The starting design was an 82-residue minibinder that lay with two helices against a loop-rich surface of an F-box domain-containing protein from Solanaceae. All structures and binding outcomes here were predicted by a model, not measured in an assay.

Target sequence: MDYFGLMPEDCLSEILSFTSPEDTARLSTSSRGFNFAAESDVVWEKFLPSDYQNIISKSKSLMASPSMKQLYFSLCDSPILTDGGKMSFSLDKKTGKKCFMVSARELAISWSDTPHYWSWSSHPDSRFSEVANLRFVCWLDMRGKIETRLLSKRTNYVAYLVFKLKSGYYGLETANTFVRFVDRESDNEAEERASVVSLSTQEEHGENRSKRRDNGWLEIEMGKFFNDAGEDGDVEARLMEVRRLSAKGGLIVQGIEFRPE

Starting binder: MSHEEKIDQVEQMAERIKENGESLQAAKFVYIPVKTLIKQLGFSEEDFKDEIEEVEKAKKKSPKEMAEALLKLIKEVRKAAQ

A model of the two together, with the target as the first chain:
Amino acid sequence: MDYFGLMPEDCLSEILSFTSPEDTARLSTSSRGFNFAAESDVVWEKFLPSDYQNIISKSKSLMASPSMKQLYFSLCDSPILTDGGKMSFSLDKKTGKKCFMVSARELAISWSDTPHYWSWSSHPDSRFSEVANLRFVCWLDMRGKIETRLLSKRTNYVAYLVFKLKSGYYGLETANTFVRFVDRESDNEAEERASVVSLSTQEEHGENRSKRRDNGWLEIEMGKFFNDAGEDGDVEARLMEVRRLSAKGGLIVQGIEFRPE
Amino acid sequence: MSHEEKIDQVEQMAERIKENGESLQAAKFVYIPVKTLIKQLGFSEEDFKDEIEEVEKAKKKSPKEMAEALLKLIKEVRKAAQ
């Protein structure tokens, strides 16, 4: 006898709302007692961020979904462009927490307006219209900001640089990164605690710190922060190599992604 | 980047070359954006002819001497931009 099949649907929905999207999806396909409630719009809408309608209303490309479950997984699997294409939005599949990527065009990149050093082009694998191509610099410095009010509350976030390397890249063996709350910590304070990372995939000096994404892009962790109530202003992620005046080239930047840990 | 931020950055680079004796590539890297800034500010290289001639002479001597000449050029560019 399936005891859950005898319960009112609102009781089953309440039970499911205290689980996770992952658990609800599993129960939808493996438990007859929960199947109907686990497919319902009431349950899946509760997993969406409370402001999801505002976020998707700013997107030009999102089509109507026939159900909240389908909308949820669409946002997990297919990031949408927001803010006029300056950012992308998606959901973390396990938790429903918000993920944003700030496009390379919205980053503050030293000398990015100077074609001798940086060029801008489309890239077939990028979600954005343009990527930044590093031709040649001796002073590598880039920053991306996001307003914490956009992010999920009470959530640990990690910032990632999302990039590729051209054949014949050079000078990318070391860089310094940090993440800071702009209003609470100066650049100088954050630089003193910066992490050393390698954008190179070569492993001569230990572990390769970059990781390959499923889509052929690379990512490297720039830093972590905790978003409490979204009231702490902007967070800025910075990657720099300004200590040596050695030549650097061959980096292709898609953006900086902020996602739950 | 603002023009002032670009001037500050090339000044920092030139100072680092002067202090450390960095490569000619690094000095050339500083020189190229200084020439770009002159154009972006609405000036010509003729407006800084004497300073540029000093840079070109120092370029044949050493990265350190080139950096010293670049700092003089950057100083005049900053002054003209104010």

On binder helix 1, K6, Q9 and V10 met target W111, while Q9, Q12 and M13 lay against target W139. Binder K6 formed a salt bridge with target D113, and binder R16 hydrogen-bonded to the backbone of target V242 and R243. On helix 2, F29 touched target F136 and C138, while I32 and P33 met target Y117. Each variant was built on, and compared with, the best design so far, called the reference.

## Variant 1: positions 12 and 16

Q12L with R16E brought a predicted decline in affinity from the reference. In helix 1, Q12 had rested on target W139 and R16 had bonded to the target backbone. The model could not place the variant reliably, so its contacts offered no explanation, and the starting design stayed the reference.

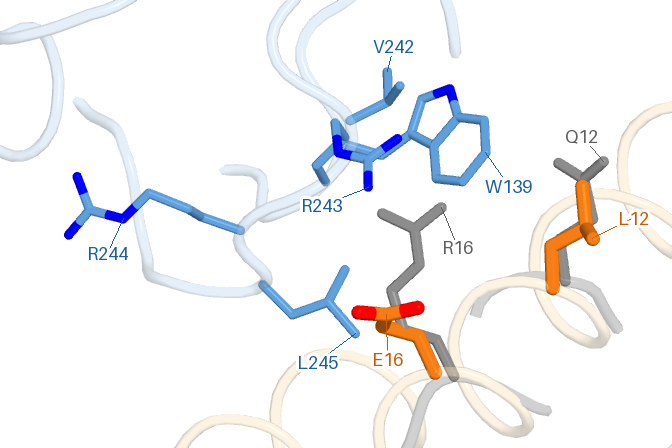
Q12L and R16E near target W139, V242 and R243, with old side chains gray, new ones orange and target residues blue. Only one of the repeated predictions is pictured each time, with dashes for its possible hydrogen bonds; the discussion ignores those that don't recur across predictions.

## Variant 2: positions 10 and 25

V10L with Q25I was a predicted gain for binding. In helix 1, leucine kept valine's contact with target W111. In helix 2, isoleucine reached target F136, where glutamine had found no lasting partner. Either could have helped by covering an aromatic surface with nonpolar atoms, and both entered the reference.

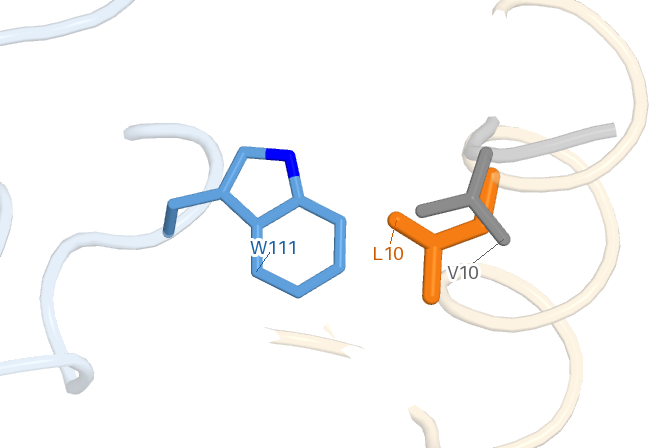
V10L beside target W111.

## Variant 3: position 29

Per the model, F29Y probably lowered affinity. The phenylalanine had lain among target Y117, F136, V137, C138 and W139. Tyrosine kept the backbone hydrogen bond to Y117 and reached target A247, but no longer nestled against Y117, V137 or W139, and binder I25 left F136. The added hydroxyl may have shifted the ring in this setting. The substitution was dropped.

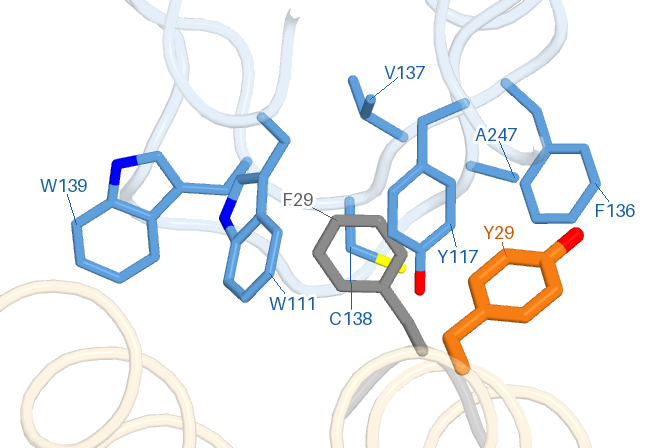
F29Y among target Y117, F136, V137, C138 and W139.

## Variant 4: position 16

With R16E alone, the interface was predicted to bind worse. Glutamate still touched target L245, but the hydrogen bonds to the backbone of target V242 and R243 disappeared. Arginine can donate hydrogen bonds to backbone carbonyls and glutamate cannot, which likely explained the decline. R16 stayed.

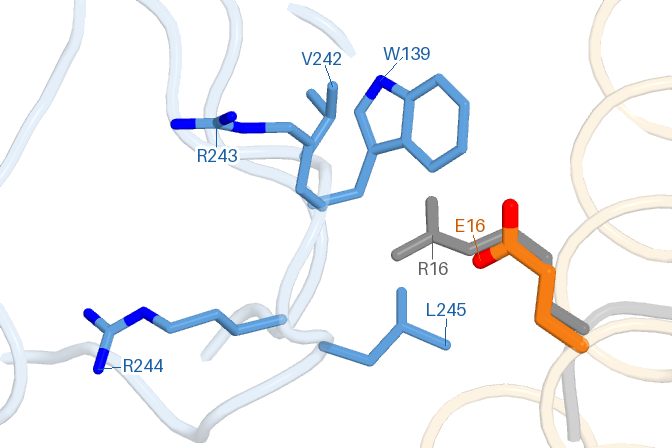
R16E near target V242, R243 and L245.

## Variant 5: positions 22 and 29

When E22Q and F29Y were applied, binding was expected to weaken. Position 22, in the loop between the helices, lost its hold on target L245. Tyrosine touched target H116 but again gave up target V137 and W139. Since F29Y had already fared worse alone, the effect of E22Q was unclear. Neither was kept.

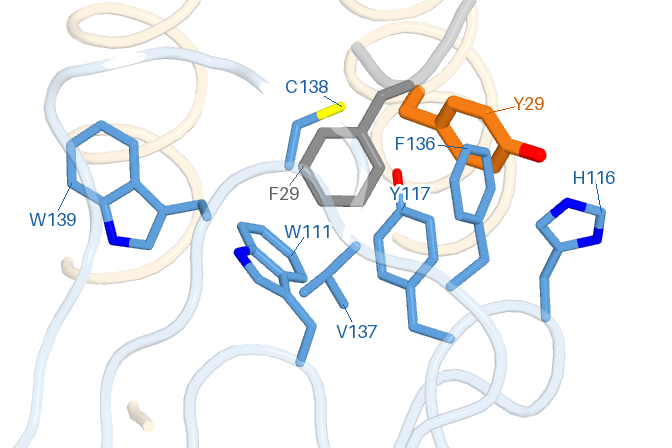
F29Y near target H116, Y117, F136 and C138.

## Variant 6: position 33

P33L gave a large predicted improvement in affinity. Leucine kept proline's contacts with target W111 and Y117 and added target T114, while binder Q40 gained a hydrogen bond to target D113. Leucine probably filled the space by these rings better. It also restored a backbone NH, which may have steadied helix 2. P33L joined the reference.

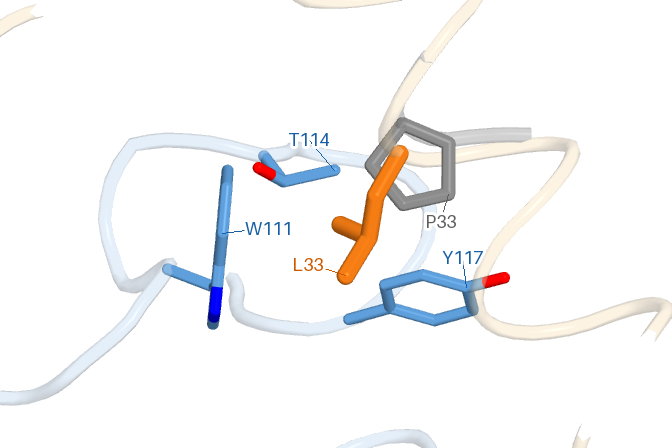
P33L among target W111, T114 and Y117.

## Variant 7: positions 29 and 32

F29Y with I32Y was a computed gain for binding. Y29 lay against target Y117, F136, V137 and C138, without the earlier W139 contact or backbone bond, and Y32 met target H116 and Y117 as isoleucine had. Binder Q9 regained a hydrogen bond to target S110, but these contacts did not clearly explain the gain. F29Y now had both Y32 and L33 nearby, so its effect may have depended on its neighbors. Both substitutions were carried forward.

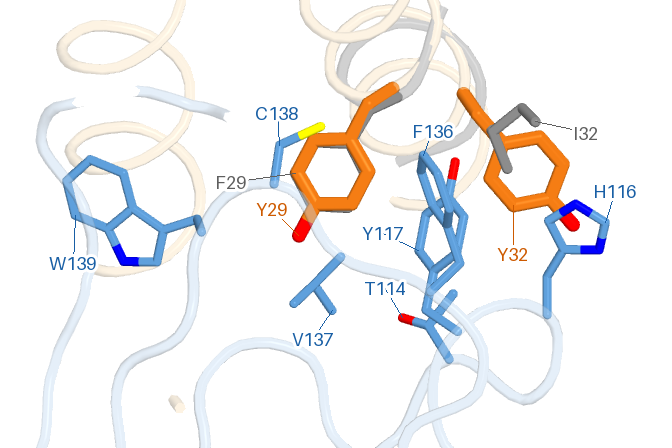
F29Y and I32Y near target H116, Y117, F136 and C138.

## Variant 8: positions 16 and 33

According to the model, R16A with L33I probably lowered affinity sharply. Alanine lost arginine's contacts with target W139 and V242, including the backbone bond, and only grazed target L245. Isoleucine still met target W111 and Y117, though its branching near the backbone suits a helix less well. Either change could have been costly, and both were discarded.

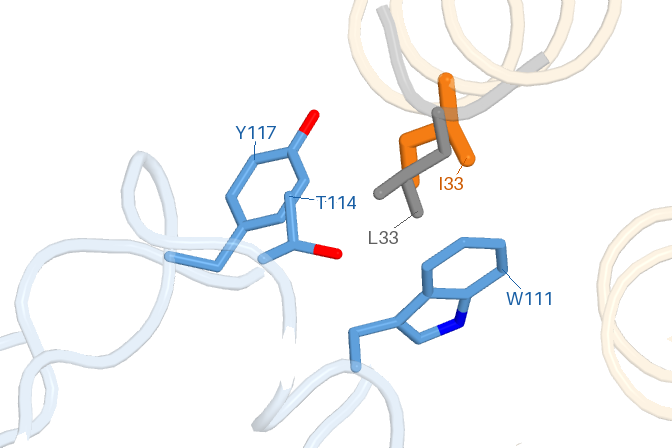
L33I near target W111, T114 and Y117.

## Variant 9: positions 6 and 29

For the K6L and Y29L variant, the interface was predicted to bind far worse. It removed both the charge that paired with target D113 and the ring that lay by target Y117 and F136. No dependable binding arrangement emerged, so the two effects could not be separated. The reference stood.

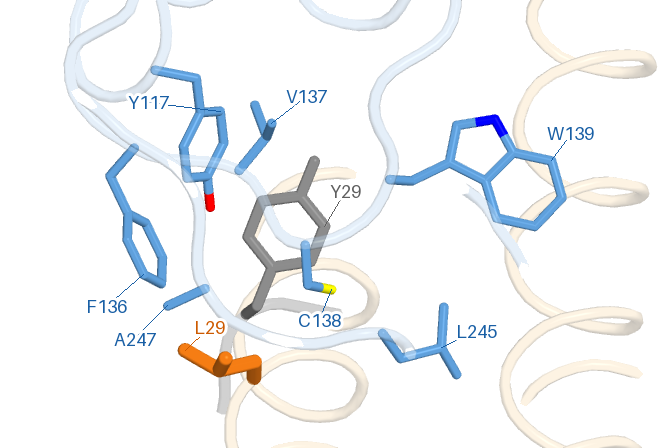
Y29L near target Y117, F136, V137 and C138.

## Variant 10: position 32

When Y32A was applied, binding was expected to stay about the same. Tyrosine had rested against target H116 and Y117, whereas alanine merely brushed Y117. The ring therefore seemed dispensable, a reminder that a visible contact need not contribute much. The reference kept Y32.

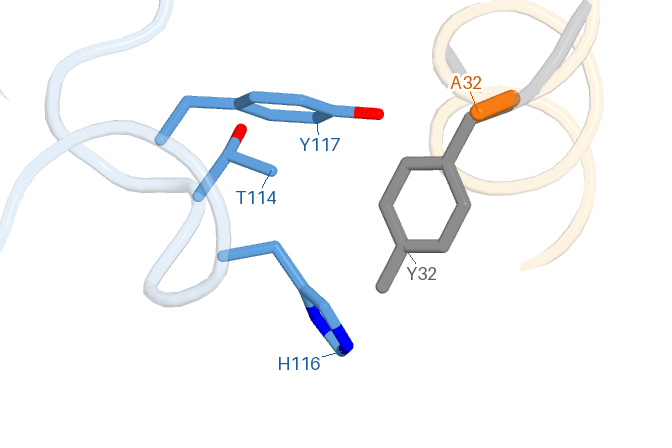
Y32A beside target H116 and Y117.

## Variant 11: positions 13 and 25

M13W with I25L brought a steep decline in predicted affinity. Tryptophan touched target W111 as well as methionine's partner W139, and leucine still met target F136. However, binder Q9 lost its hydrogen bond to W139, binder Q12 left that ring, and binder I17 left target L245. The bulky tryptophan may have displaced helix 1, although it was not tested alone. Neither substitution was retained.

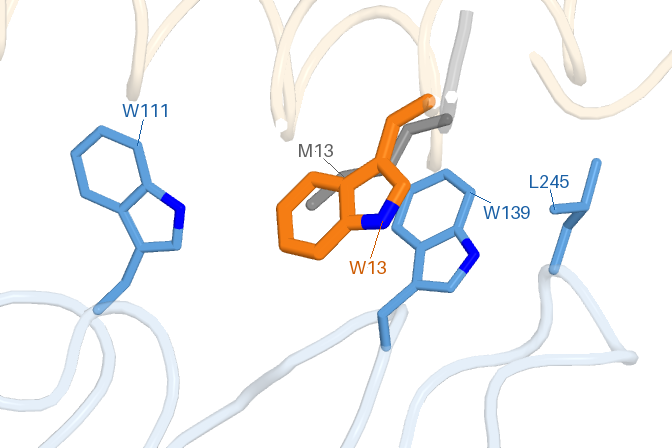
M13W near target W111, W139 and L245.

## Variant 12: positions 9 and 12

Q9M with Q12E was a predicted loss for binding. Methionine lay against target W111 and W139 but could not reproduce glutamine's hydrogen bonds to them and to target S110. Glutamate stayed on W139, bringing a negative charge to the ring. Losing the bonds was a plausible cause, though the charge may also have mattered. Both glutamines stayed.

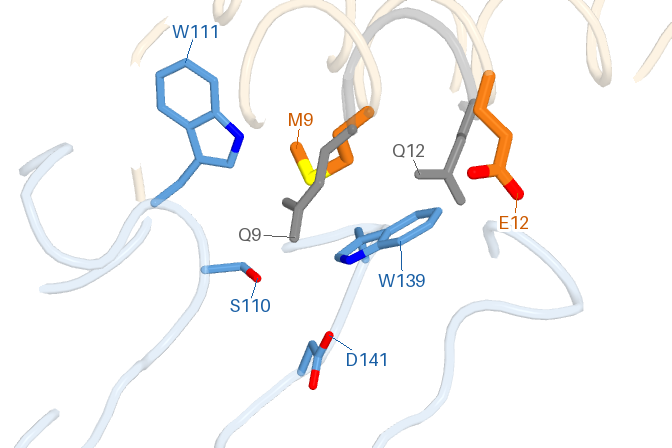
Q9M and Q12E near target S110, W111 and W139.

## Variant 13: position 29

Per the model, Y29E probably reduced affinity greatly. Glutamate still touched target Y117, V137 and C138 and even hydrogen-bonded to the C138 backbone, but it lost target F136. The new bond apparently could not repay removing a ring and placing a charge in a largely nonpolar patch. Y29 remained.

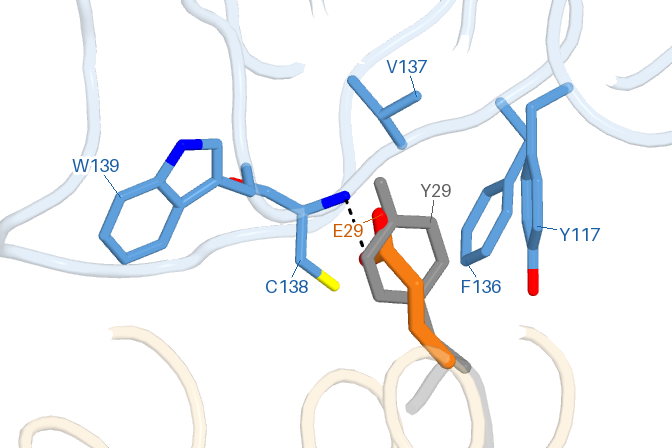
Y29E among target Y117, F136, V137 and C138.

## Variant 14: positions 32 and 33

With Y32F and L33N, the interface was modelled as binding much worse. Phenylalanine lost target H116 and only skimmed target Y117. Asparagine stayed by target W111 and Y117 and hydrogen-bonded to the latter. Because position 32 had tolerated alanine, the likelier cause was a polar amide replacing leucine against those rings. The pair was dropped.

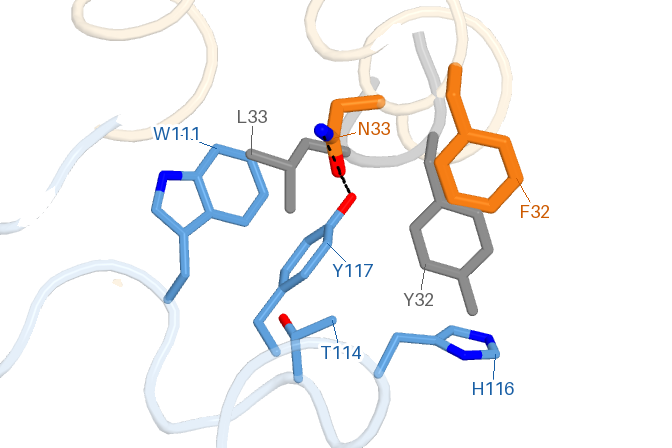
Y32F and L33N near target W111, H116 and Y117.

## Variant 15: position 13

When M13D was applied, binding was expected to weaken greatly. Aspartate still touched target W139, but binder Q9, a helical turn away, lost its hydrogen bonds to target S110, W111 and W139. A short, charged side chain probably covered the tryptophan poorly and unsettled that network. M13 was kept.

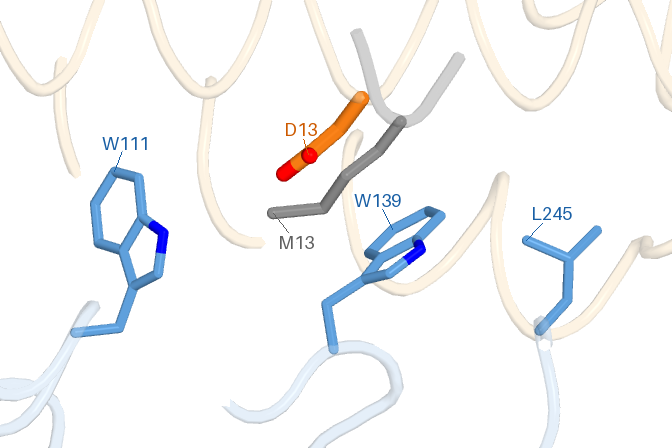
M13D near target W111, W139 and L245.

## Variant 16: position 10

L10A produced a large drop in computed affinity. Leucine had leaned on target W111, whereas alanine made no persistent contact, and binder Q9 lost its hydrogen bond to target W139. Valine and leucine had both reached W111, so alanine was probably just too short. L10 stayed.

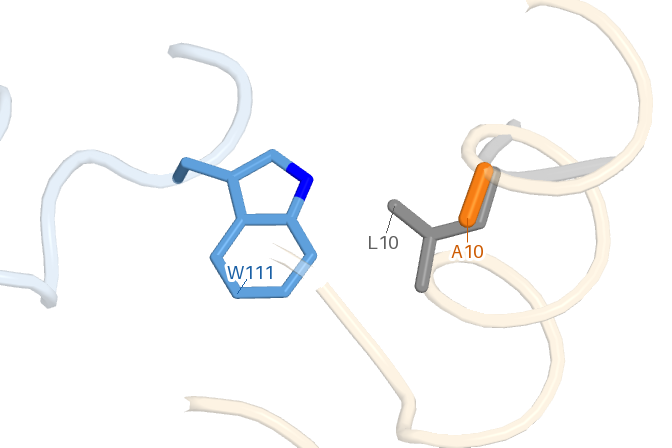
L10A beside target W111.

## Variant 17: positions 9 and 33

Q9Y with L33Y was a major predicted loss for binding. Large rings replaced the hydrogen-bonding glutamine and the leucine, both of which had contacted target W111. Crowding was possible, but the model found no trustworthy placement from which to judge. Neither substitution was kept.

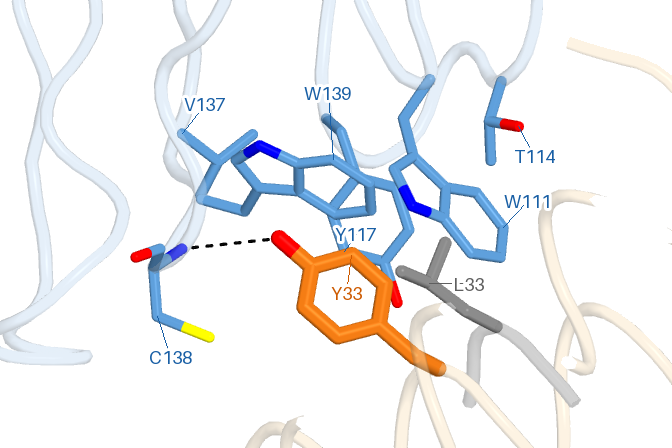
L33Y near target W111, T114 and Y117.

## What the predictions favored

The best design overall was variant 7, carrying V10L, Q25I, F29Y, I32Y and P33L. Its interface was modelled with confidence, and it was predicted to bind far better than the start.

Final binder: MSHEEKIDQLEQMAERIKENGESLIAAKYVYYLVKTLIKQLGFSEEDFKDEIEEVEKAKKKSPKEMAEALLKLIKEVRKAAQ

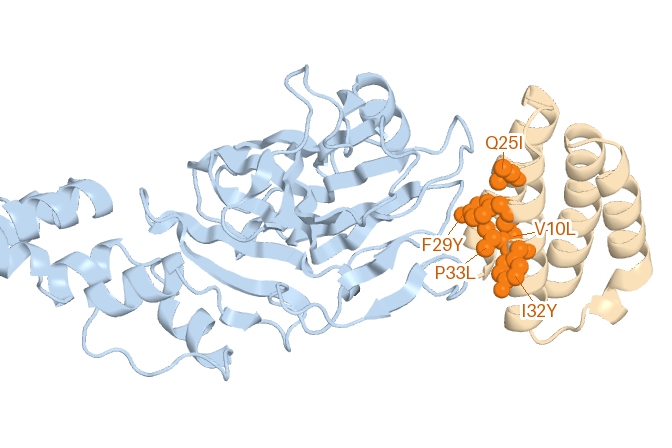
The whole final complex, with the target pale blue, the binder pale orange and side chains that differ from the start as orange spheres.

The predictions favored nonpolar side chains fitted to the target's aromatic residues: leucine at binder position 10 against W111, leucine at 33 against W111 and Y117, and methionine at 13 against W139. They favored an aromatic ring at 29 for the target patch of Y117, F136, V137 and C138, with tyrosine succeeding only alongside Y32 and L33. Isoleucine at 25 reached target F136, though its benefit was never isolated, and position 32 tolerated even alanine.

Among the binder's polar residues, the predictions favored arginine at 16 for bonding to the target backbone at V242. Less directly, they supported keeping Q9 for its hydrogen bonds and K6 for its salt bridge to target D113.

They argued against acidic residues at binder positions 13, 16 and 29, alanine at 10 and proline at 33. On the weaker evidence of paired substitutions, they also disfavored asparagine at 33 and bulky rings at 9, 13 and 33.